# Fitting a nanobody to a Thalassotalea DUF3316 protein

The starting design is a 113-residue nanobody directed at a DUF3316 domain-containing protein from Thalassotalea. All structures and binding effects described here are computed, not measured.

Target sequence: MKNLASTLAILTSLYVHCAFAQGTTIELPLMEDARVFYQDTAKLPYVANFYTRSSQQEIVAFYRDSLGEVTSQETKRGRLTLHFANADVQYRVVISQQNNMRQVDIIAQ

Starting nanobody: QVQLVESGGGLVQPGRSLRLSCAASGYNLKWRRRAWYRQAPGKQRELVASISGIGKAKYADSVKGRFTISRDNGKNTVYLQMNSLKPEDTAVYYCNVVGRDYWGQGTQVTVSS

Backbone model:
Amino acid sequence: MKNLASTLAILTSLYVHCAFAQGTTIELPLMEDARVFYQDTAKLPYVANFYTRSSQQEIVAFYRDSLGEVTSQETKRGRLTLHFANADVQYRVVISQQNNMRQVDIIAQ
Amino acid sequence: QVQLVESGGGLVQPGRSLRLSCAASGYNLKWRRRAWYRQAPGKQRELVASISGIGKAKYADSVKGRFTISRDNGKNTVYLQMNSLKPEDTAVYYCNVVGRDYWGQGTQVTVSS
Repeated sequence: MKNLASTLAILTSLYVHCAFAQGTTIELPLMEDARVFYQDTAKLPYVANFYTRSSQQEIVAFYRDSLGEVTSQETKRGRLTLHFANADVQYRVVISQQNNMRQVDIIAQ
Repeated sequence: QVQLVESGGGLVQPGRSLRLSCAASGYNLKWRRRAWYRQAPGKQRELVASISGIGKAKYADSVKGRFTISRDNGKNTVYLQMNSLKPEDTAVYYCNVVGRDYWGQGTQVTVSS
């Protein structure tokens, strides 16, 4: 029984070596003070929504540090949207005012 | 409270390789931009490479194609793989958290015949 598990481990090892060579895991950067109220990373698009007391400038700096250079940005009705790209993944960060806090929506697709 | 420790420096012949490590403790730097700088005697400290939280790297022109920065967030560590080393790469190498005044003590790299 334990020897059968070892035999399966050998075959699984060959198969697992191929499986363990799989590619990148997509993870959404979240600020240290994020108060997350929604997150769905079961399948693309990955989404997280959180509140922060950080300023817009601090939020922008955090995502430049985590995701790299902004590829484009726009402002609509007071909402700032930042776009980032890394390999085949597109990130969108939407920053909006919510009372005395800011809401941040980060989407990876 | 962040402590950064560089290691992996040494004396090597031109054309050889070294791998530098920068282990951090006291704070999780998973999403922070990490960087390697170097300072040769009599010169100002210069940026060598940086890596974003998600793993996007940038390089100084003088090292592009020869050096590779990488990170292992599970170990809170950033690496600099230095290939095809030249005498001009001789310097003390420092790691840093970009935008923060956190520096290690440095590790000497000497490329000489």

Numbering is sequential along each chain, not by an antibody scheme. In CDR1, the binder's Y27 and R32 reach target E32, K30 pairs with target E27, and W31 and R33 rest against the target helix carrying F62, D65 and S66. In CDR2, G53 and I54 form backbone hydrogen bonds with that helix, while K56 and K58 reach target A85 and E69, respectively.

Each candidate makes a replacement in the parent, the best design so far.

## Candidate 1: R33G

The binder's R33 lies against target D65. Removing its side chain is predicted to be harmful, and the model finds no reliable binding arrangement. Glycine probably gives up support against the helix and may also loosen CDR1.

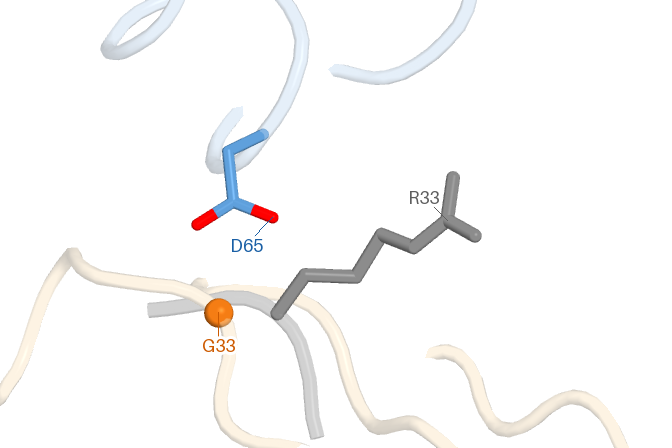
R33G near target D65, with the old side chain gray, the new one orange and target residues blue. Only one of the repeated predictions is pictured each time, with dashes for its possible hydrogen bonds; the text goes by what most predictions agree on, which may be fewer bonds.

## Candidate 2: Y27R

The binder's Y27 hydrogen-bonds to target E32. Arginine here is a predicted gain, and this candidate becomes the parent. R27 forms a salt bridge with E32, and binder R33 adds a hydrogen bond to the backbone of target R64. Positive charge plausibly suits this acidic neighbourhood.

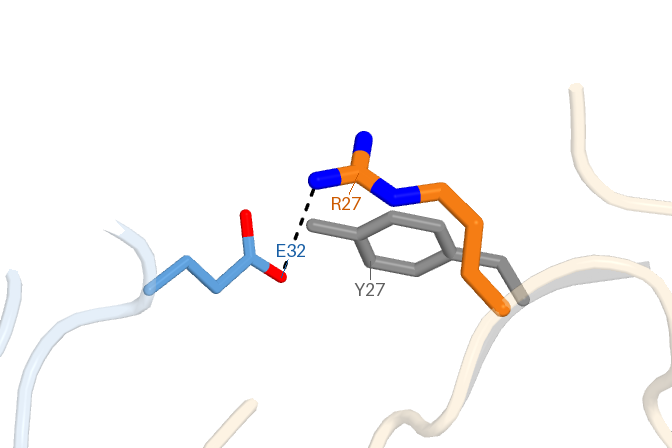
Y27R beside target E32.

## Candidate 3: K56H

The binder's K56 hydrogen-bonds to the backbone of target A85 and leans on N86. The histidine version is a poorer predicted binder. H56 only grazes target G68, probably because its shorter, stiffer side chain cannot reach where lysine does.

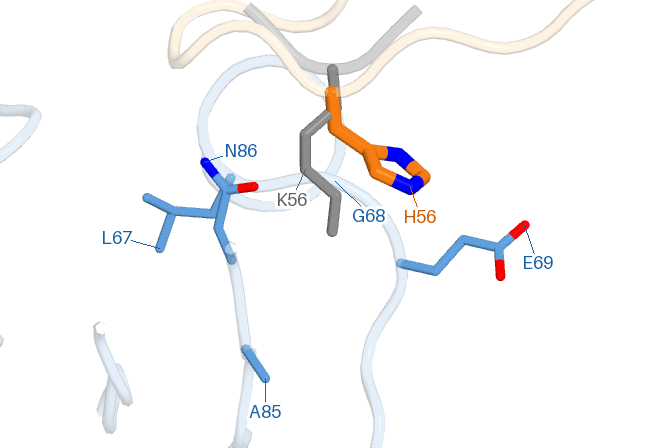
K56H with target L67, G68, E69, A85 and N86.

## Candidate 4: R32Y

In this parent, binder R32 only brushes target E32, F62 and D65. Tyrosine is predicted to be tolerated, without an advantage, so the parent stays.

Y32 sits against E32 and F62 and hydrogen-bonds to the E32 backbone. The nanobody shifts, and its R27 and R100 gain interactions with target E32, while I54 gains a backbone bond to target D65. Meanwhile, binder W31, R33 and G53 lose their links to target L28, R64 and S66, respectively. Gains and losses appear to cancel.

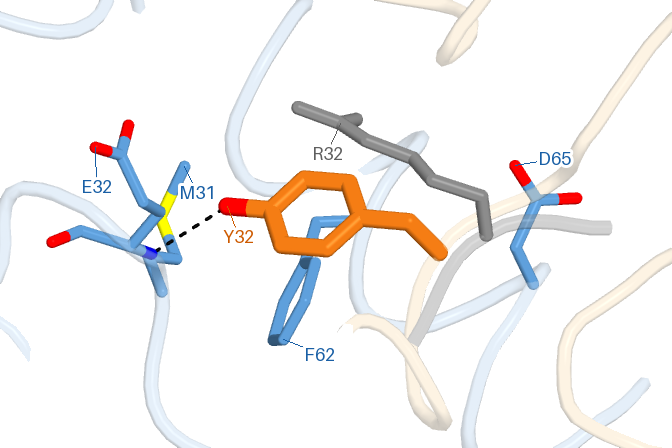
R32Y with target M31, E32, F62 and D65.

## Candidate 5: R32I

Isoleucine now replaces the same binder arginine, with its light contact on target E32, F62 and D65. The result is a large predicted loss, with no dependable placement on the target. Unlike arginine and tyrosine, isoleucine branches near the backbone and lacks a polar tip; either feature may be the problem.

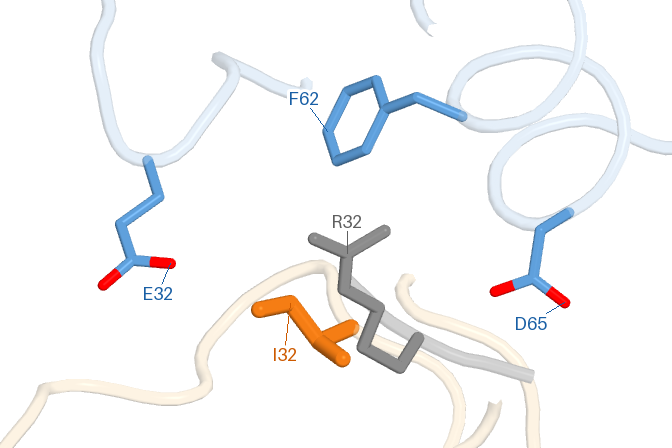
R32I near target E32, F62 and D65.

## Candidate 6: W31T

The binder's W31 nestles among target E27, L28, P29, F62 and S66. Threonine is predicted to be severely damaging, and no convincing complex emerges. It is probably too small to cover the surface between the target's loop and helix.

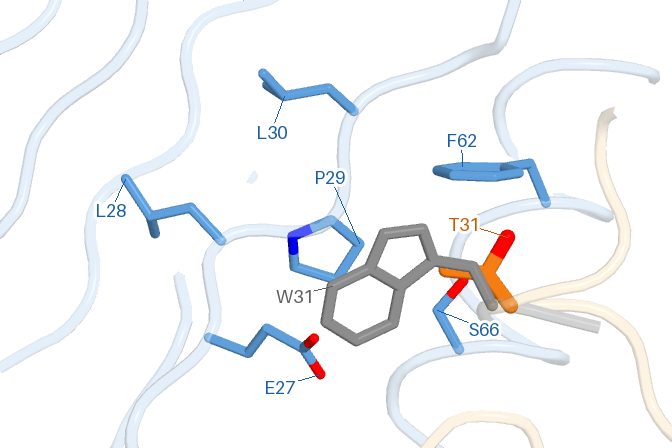
W31T amid target E27, L28, P29, L30, F62 and S66.

## Candidate 7: K58A

The binder's K58 lies against target E69 and forms a salt bridge with it. Alanine is predicted to be harmless but no better, and is not kept. A58 has no lasting target contact. The bridge may contribute little, as is common when water competes for both charges.

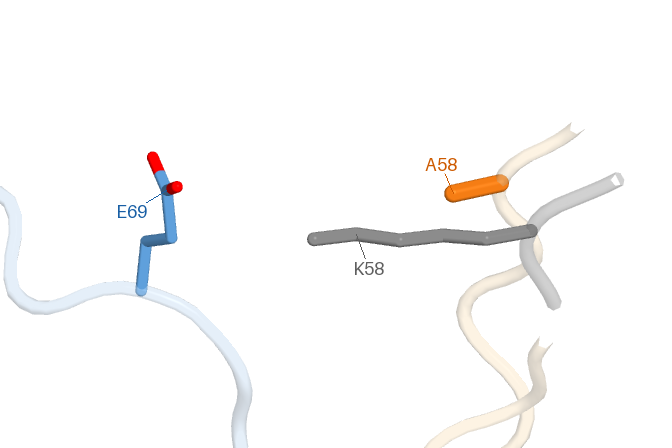
K58A beside target E69.

## Candidate 8: I54L

The binder's I54 makes a backbone hydrogen bond with target S66 and fits against S66, L67 and N86. Its isomer leucine comes out behind in the prediction. L54 keeps the backbone bond and touches L67, N86 and Y91, but no longer packs against S66. Binder R27 also loses its bridge to target E32. Branching pattern seems to matter here, beyond size and hydrophobicity.

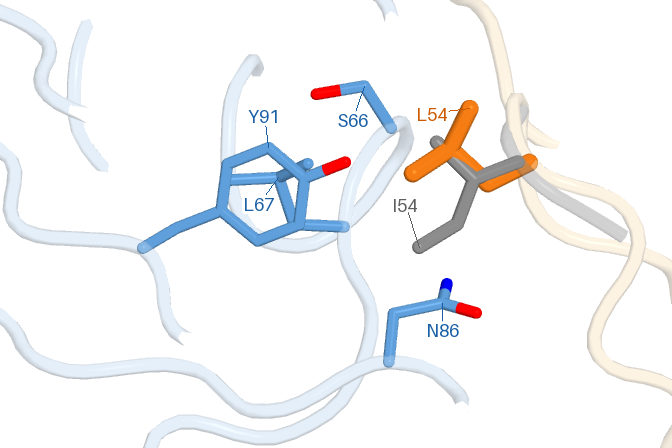
I54L with target S66, L67, N86 and Y91.

## Candidate 9: R27K

The binder's R27 is salt-bridged to target E32. Lysine leaves predicted binding about level, and the parent is retained. K27 has no persistent target contact, so the earlier benefit of arginine may owe more to general positive charge than to that particular bridge.

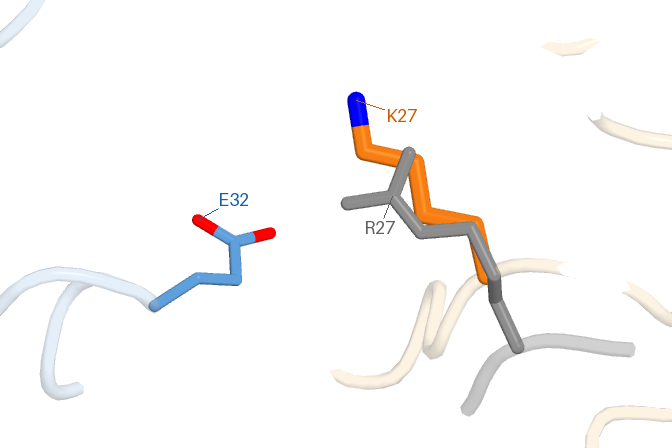
R27K beside target E32.

## Candidate 10: G53S

The binder's G53 forms backbone hydrogen bonds with target D65 and S66. Serine makes a far poorer predicted binder, for which the model cannot settle on a position. The backbones may approach too closely to admit a side chain, or the turn may need angles that favor glycine.

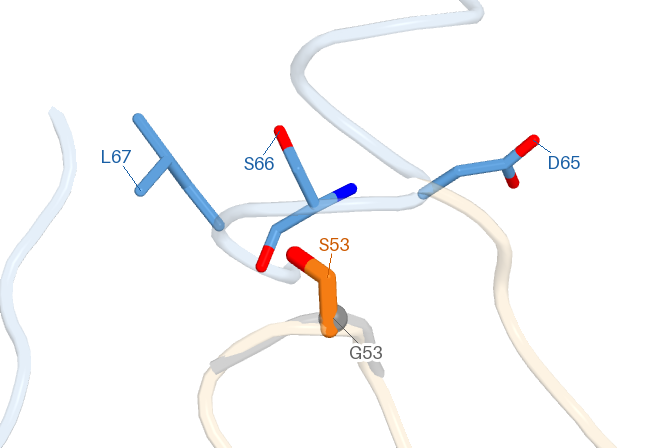
G53S laid onto the earlier design's pose, with target D65, S66 and L67.

## Candidate 11: I54A

Alanine replaces binder I54, which contacts target S66, L67 and N86 and bonds to the S66 backbone. This is predicted to be very harmful, leaving no trustworthy binding geometry. Alanine could still make the backbone bond, so the missing hydrophobic bulk is the likely cause.

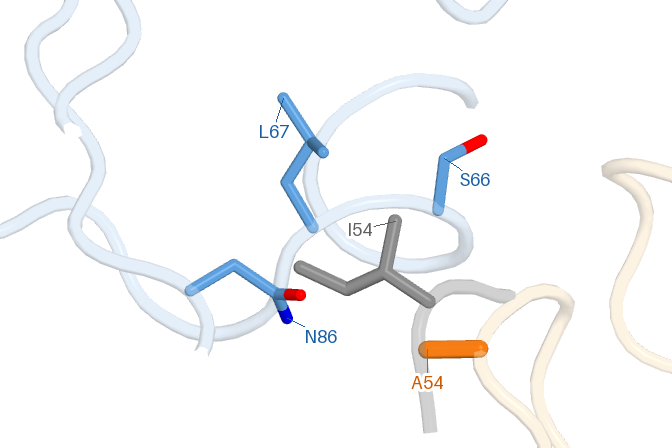
I54A near target S66, L67 and N86.

## Candidate 12: S52T

The binder's S52 skims target D65, S66 and G68. Threonine is predicted to be advantageous and joins R27 in the new parent. T52 skims the same residues, so contacts do not explain the gain. Its branched side chain might steady CDR2.

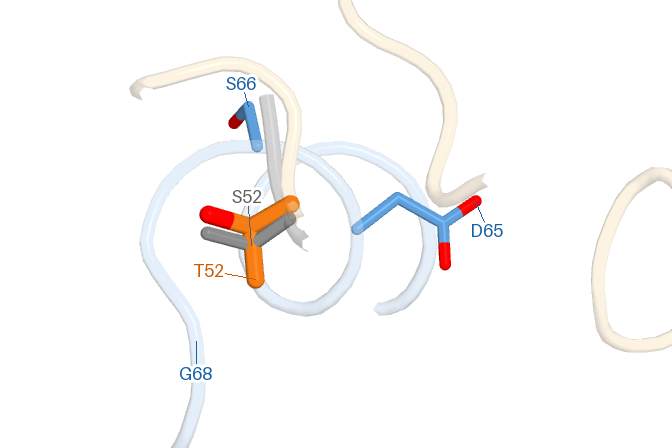
S52T with target D65, S66 and G68.

## Candidate 13: W31T

This replacement is now tested alongside T52, with binder W31 still against target E27, L28, P29, F62 and S66. Again the predicted loss is large, and no credible complex forms. The change in CDR2 apparently cannot compensate for the missing ring.

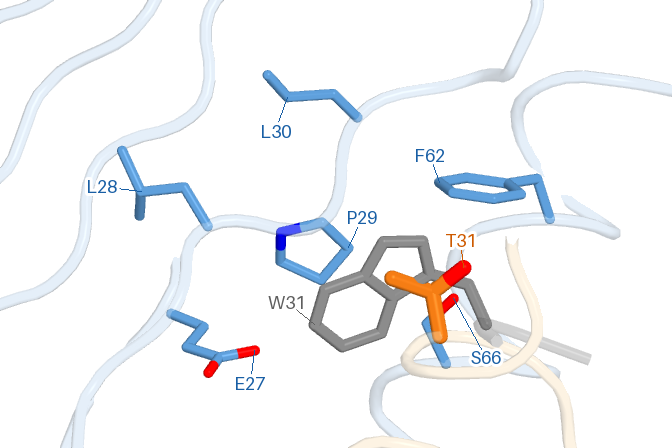
W31T with target E27, L28, P29, L30, F62 and S66.

## Candidate 14: W31Y

Tyrosine takes the place of binder W31 in that same patch between the target's loop and helix. It is predicted to be tolerated, with no net gain, so tryptophan stays.

Y31 keeps contact with target P29 and F62. Binder R32 settles against target F62 and T52 hydrogen-bonds to the target S66 backbone, while K30 loses its bridge to target E27. An aromatic ring over P29 and F62 seems to be the essential feature.

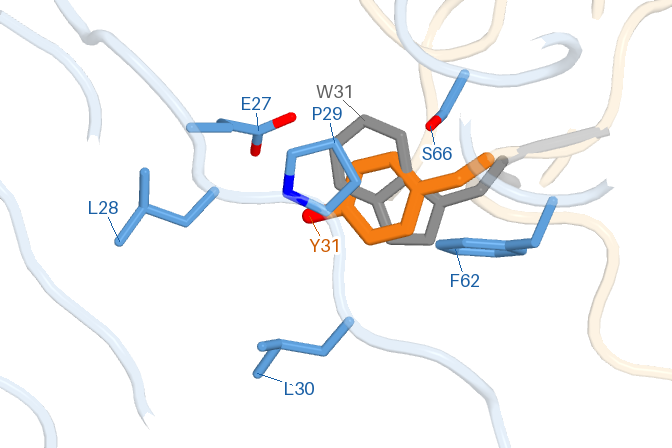
W31Y amid target E27, L28, P29, L30, F62 and S66.

## Candidate 15: K56R

In the current parent, binder K56 hydrogen-bonds to the backbone of target A85. Arginine is a predicted loss. R56 keeps that bond and also touches and hydrogen-bonds to target N86, so the contacts do not account for the result. As with histidine, a flat, bulky end may fit less comfortably than lysine's small amine.

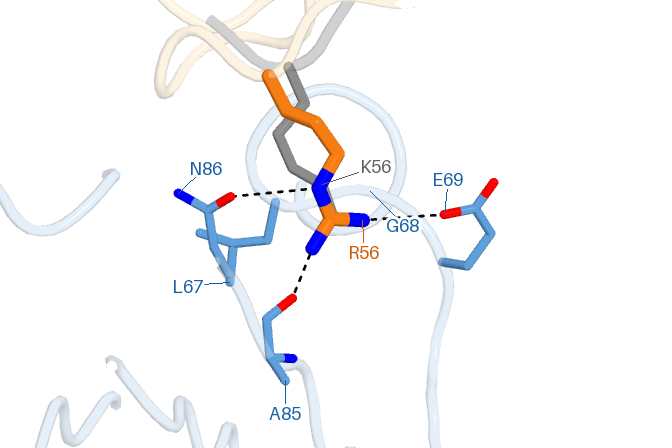
K56R with target L67, G68, E69, A85 and N86.

## Candidate 16: R33Q

The binder's R33 rests on target D65 and hydrogen-bonds to the R64 backbone. Glutamine makes little difference to the prediction and is not carried forward. Q33 loses the hydrogen bond but still lies against D65. Taken with the glycine result, this suggests that having a side chain there matters more than its charge.

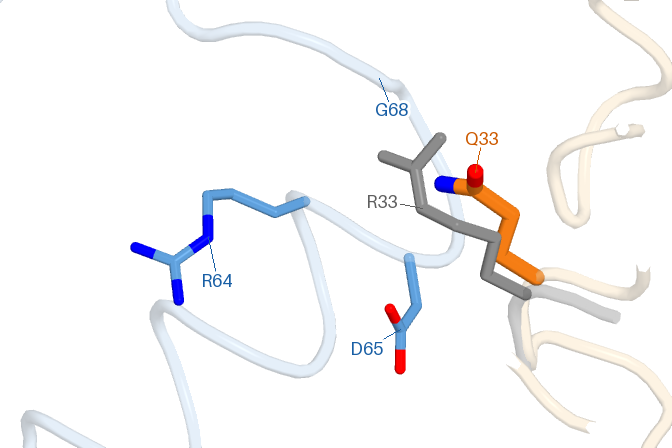
R33Q with target R64, D65 and G68.

## Candidate 17: N28F

The binder's N28 makes no consistent contact with the target. Phenylalanine comes out ahead in the prediction and is kept. F28 lies against target E32. Binder R32 now bridges to E32 and presses on target F62, while W31 loses contact with target L28. The ring probably adds buried surface and helps position R32.

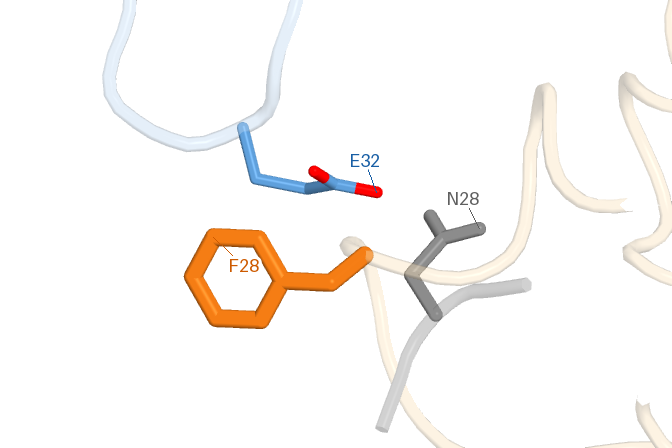
N28F beside target E32.

## The resulting design

The best design carries Y27R+N28F+S52T. It is a far better predicted binder than the start, and its interface is modelled with confidence.

Final nanobody: QVQLVESGGGLVQPGRSLRLSCAASGRFLKWRRRAWYRQAPGKQRELVASITGIGKAKYADSVKGRFTISRDNGKNTVYLQMNSLKPEDTAVYYCNVVGRDYWGQGTQVTVSS

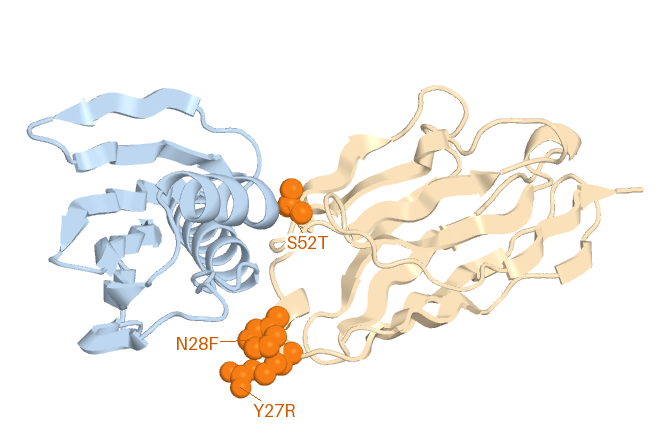
The final complex, with the target pale blue, the binder pale orange and side chains that differ from the start as orange spheres.

## What this target wants

The predictions place the core of the interface at binder positions 31, 53 and 54. They favor an aromatic ring at 31 over target P29 and F62, glycine at 53 for backbone bonding to target D65 and S66, and isoleucine at 54 against target S66, L67 and N86.

Around this core, they favor phenylalanine at binder 28, threonine at 52 and lysine at 56. Arginine or tyrosine serves at 32, and arginine or glutamine at 33. A positive residue suits 27, although R27 is not among the final modelled contacts, and the salt bridge from 58 appears dispensable.

The predictions argue against shrinking binder 31 or 54, adding a side chain at 53, or removing the one at 33. They also disfavor isoleucine at 32, leucine at 54, and histidine or arginine at 56. On this acidic surface, close fit around the target helix appears to matter more than any single charge pair.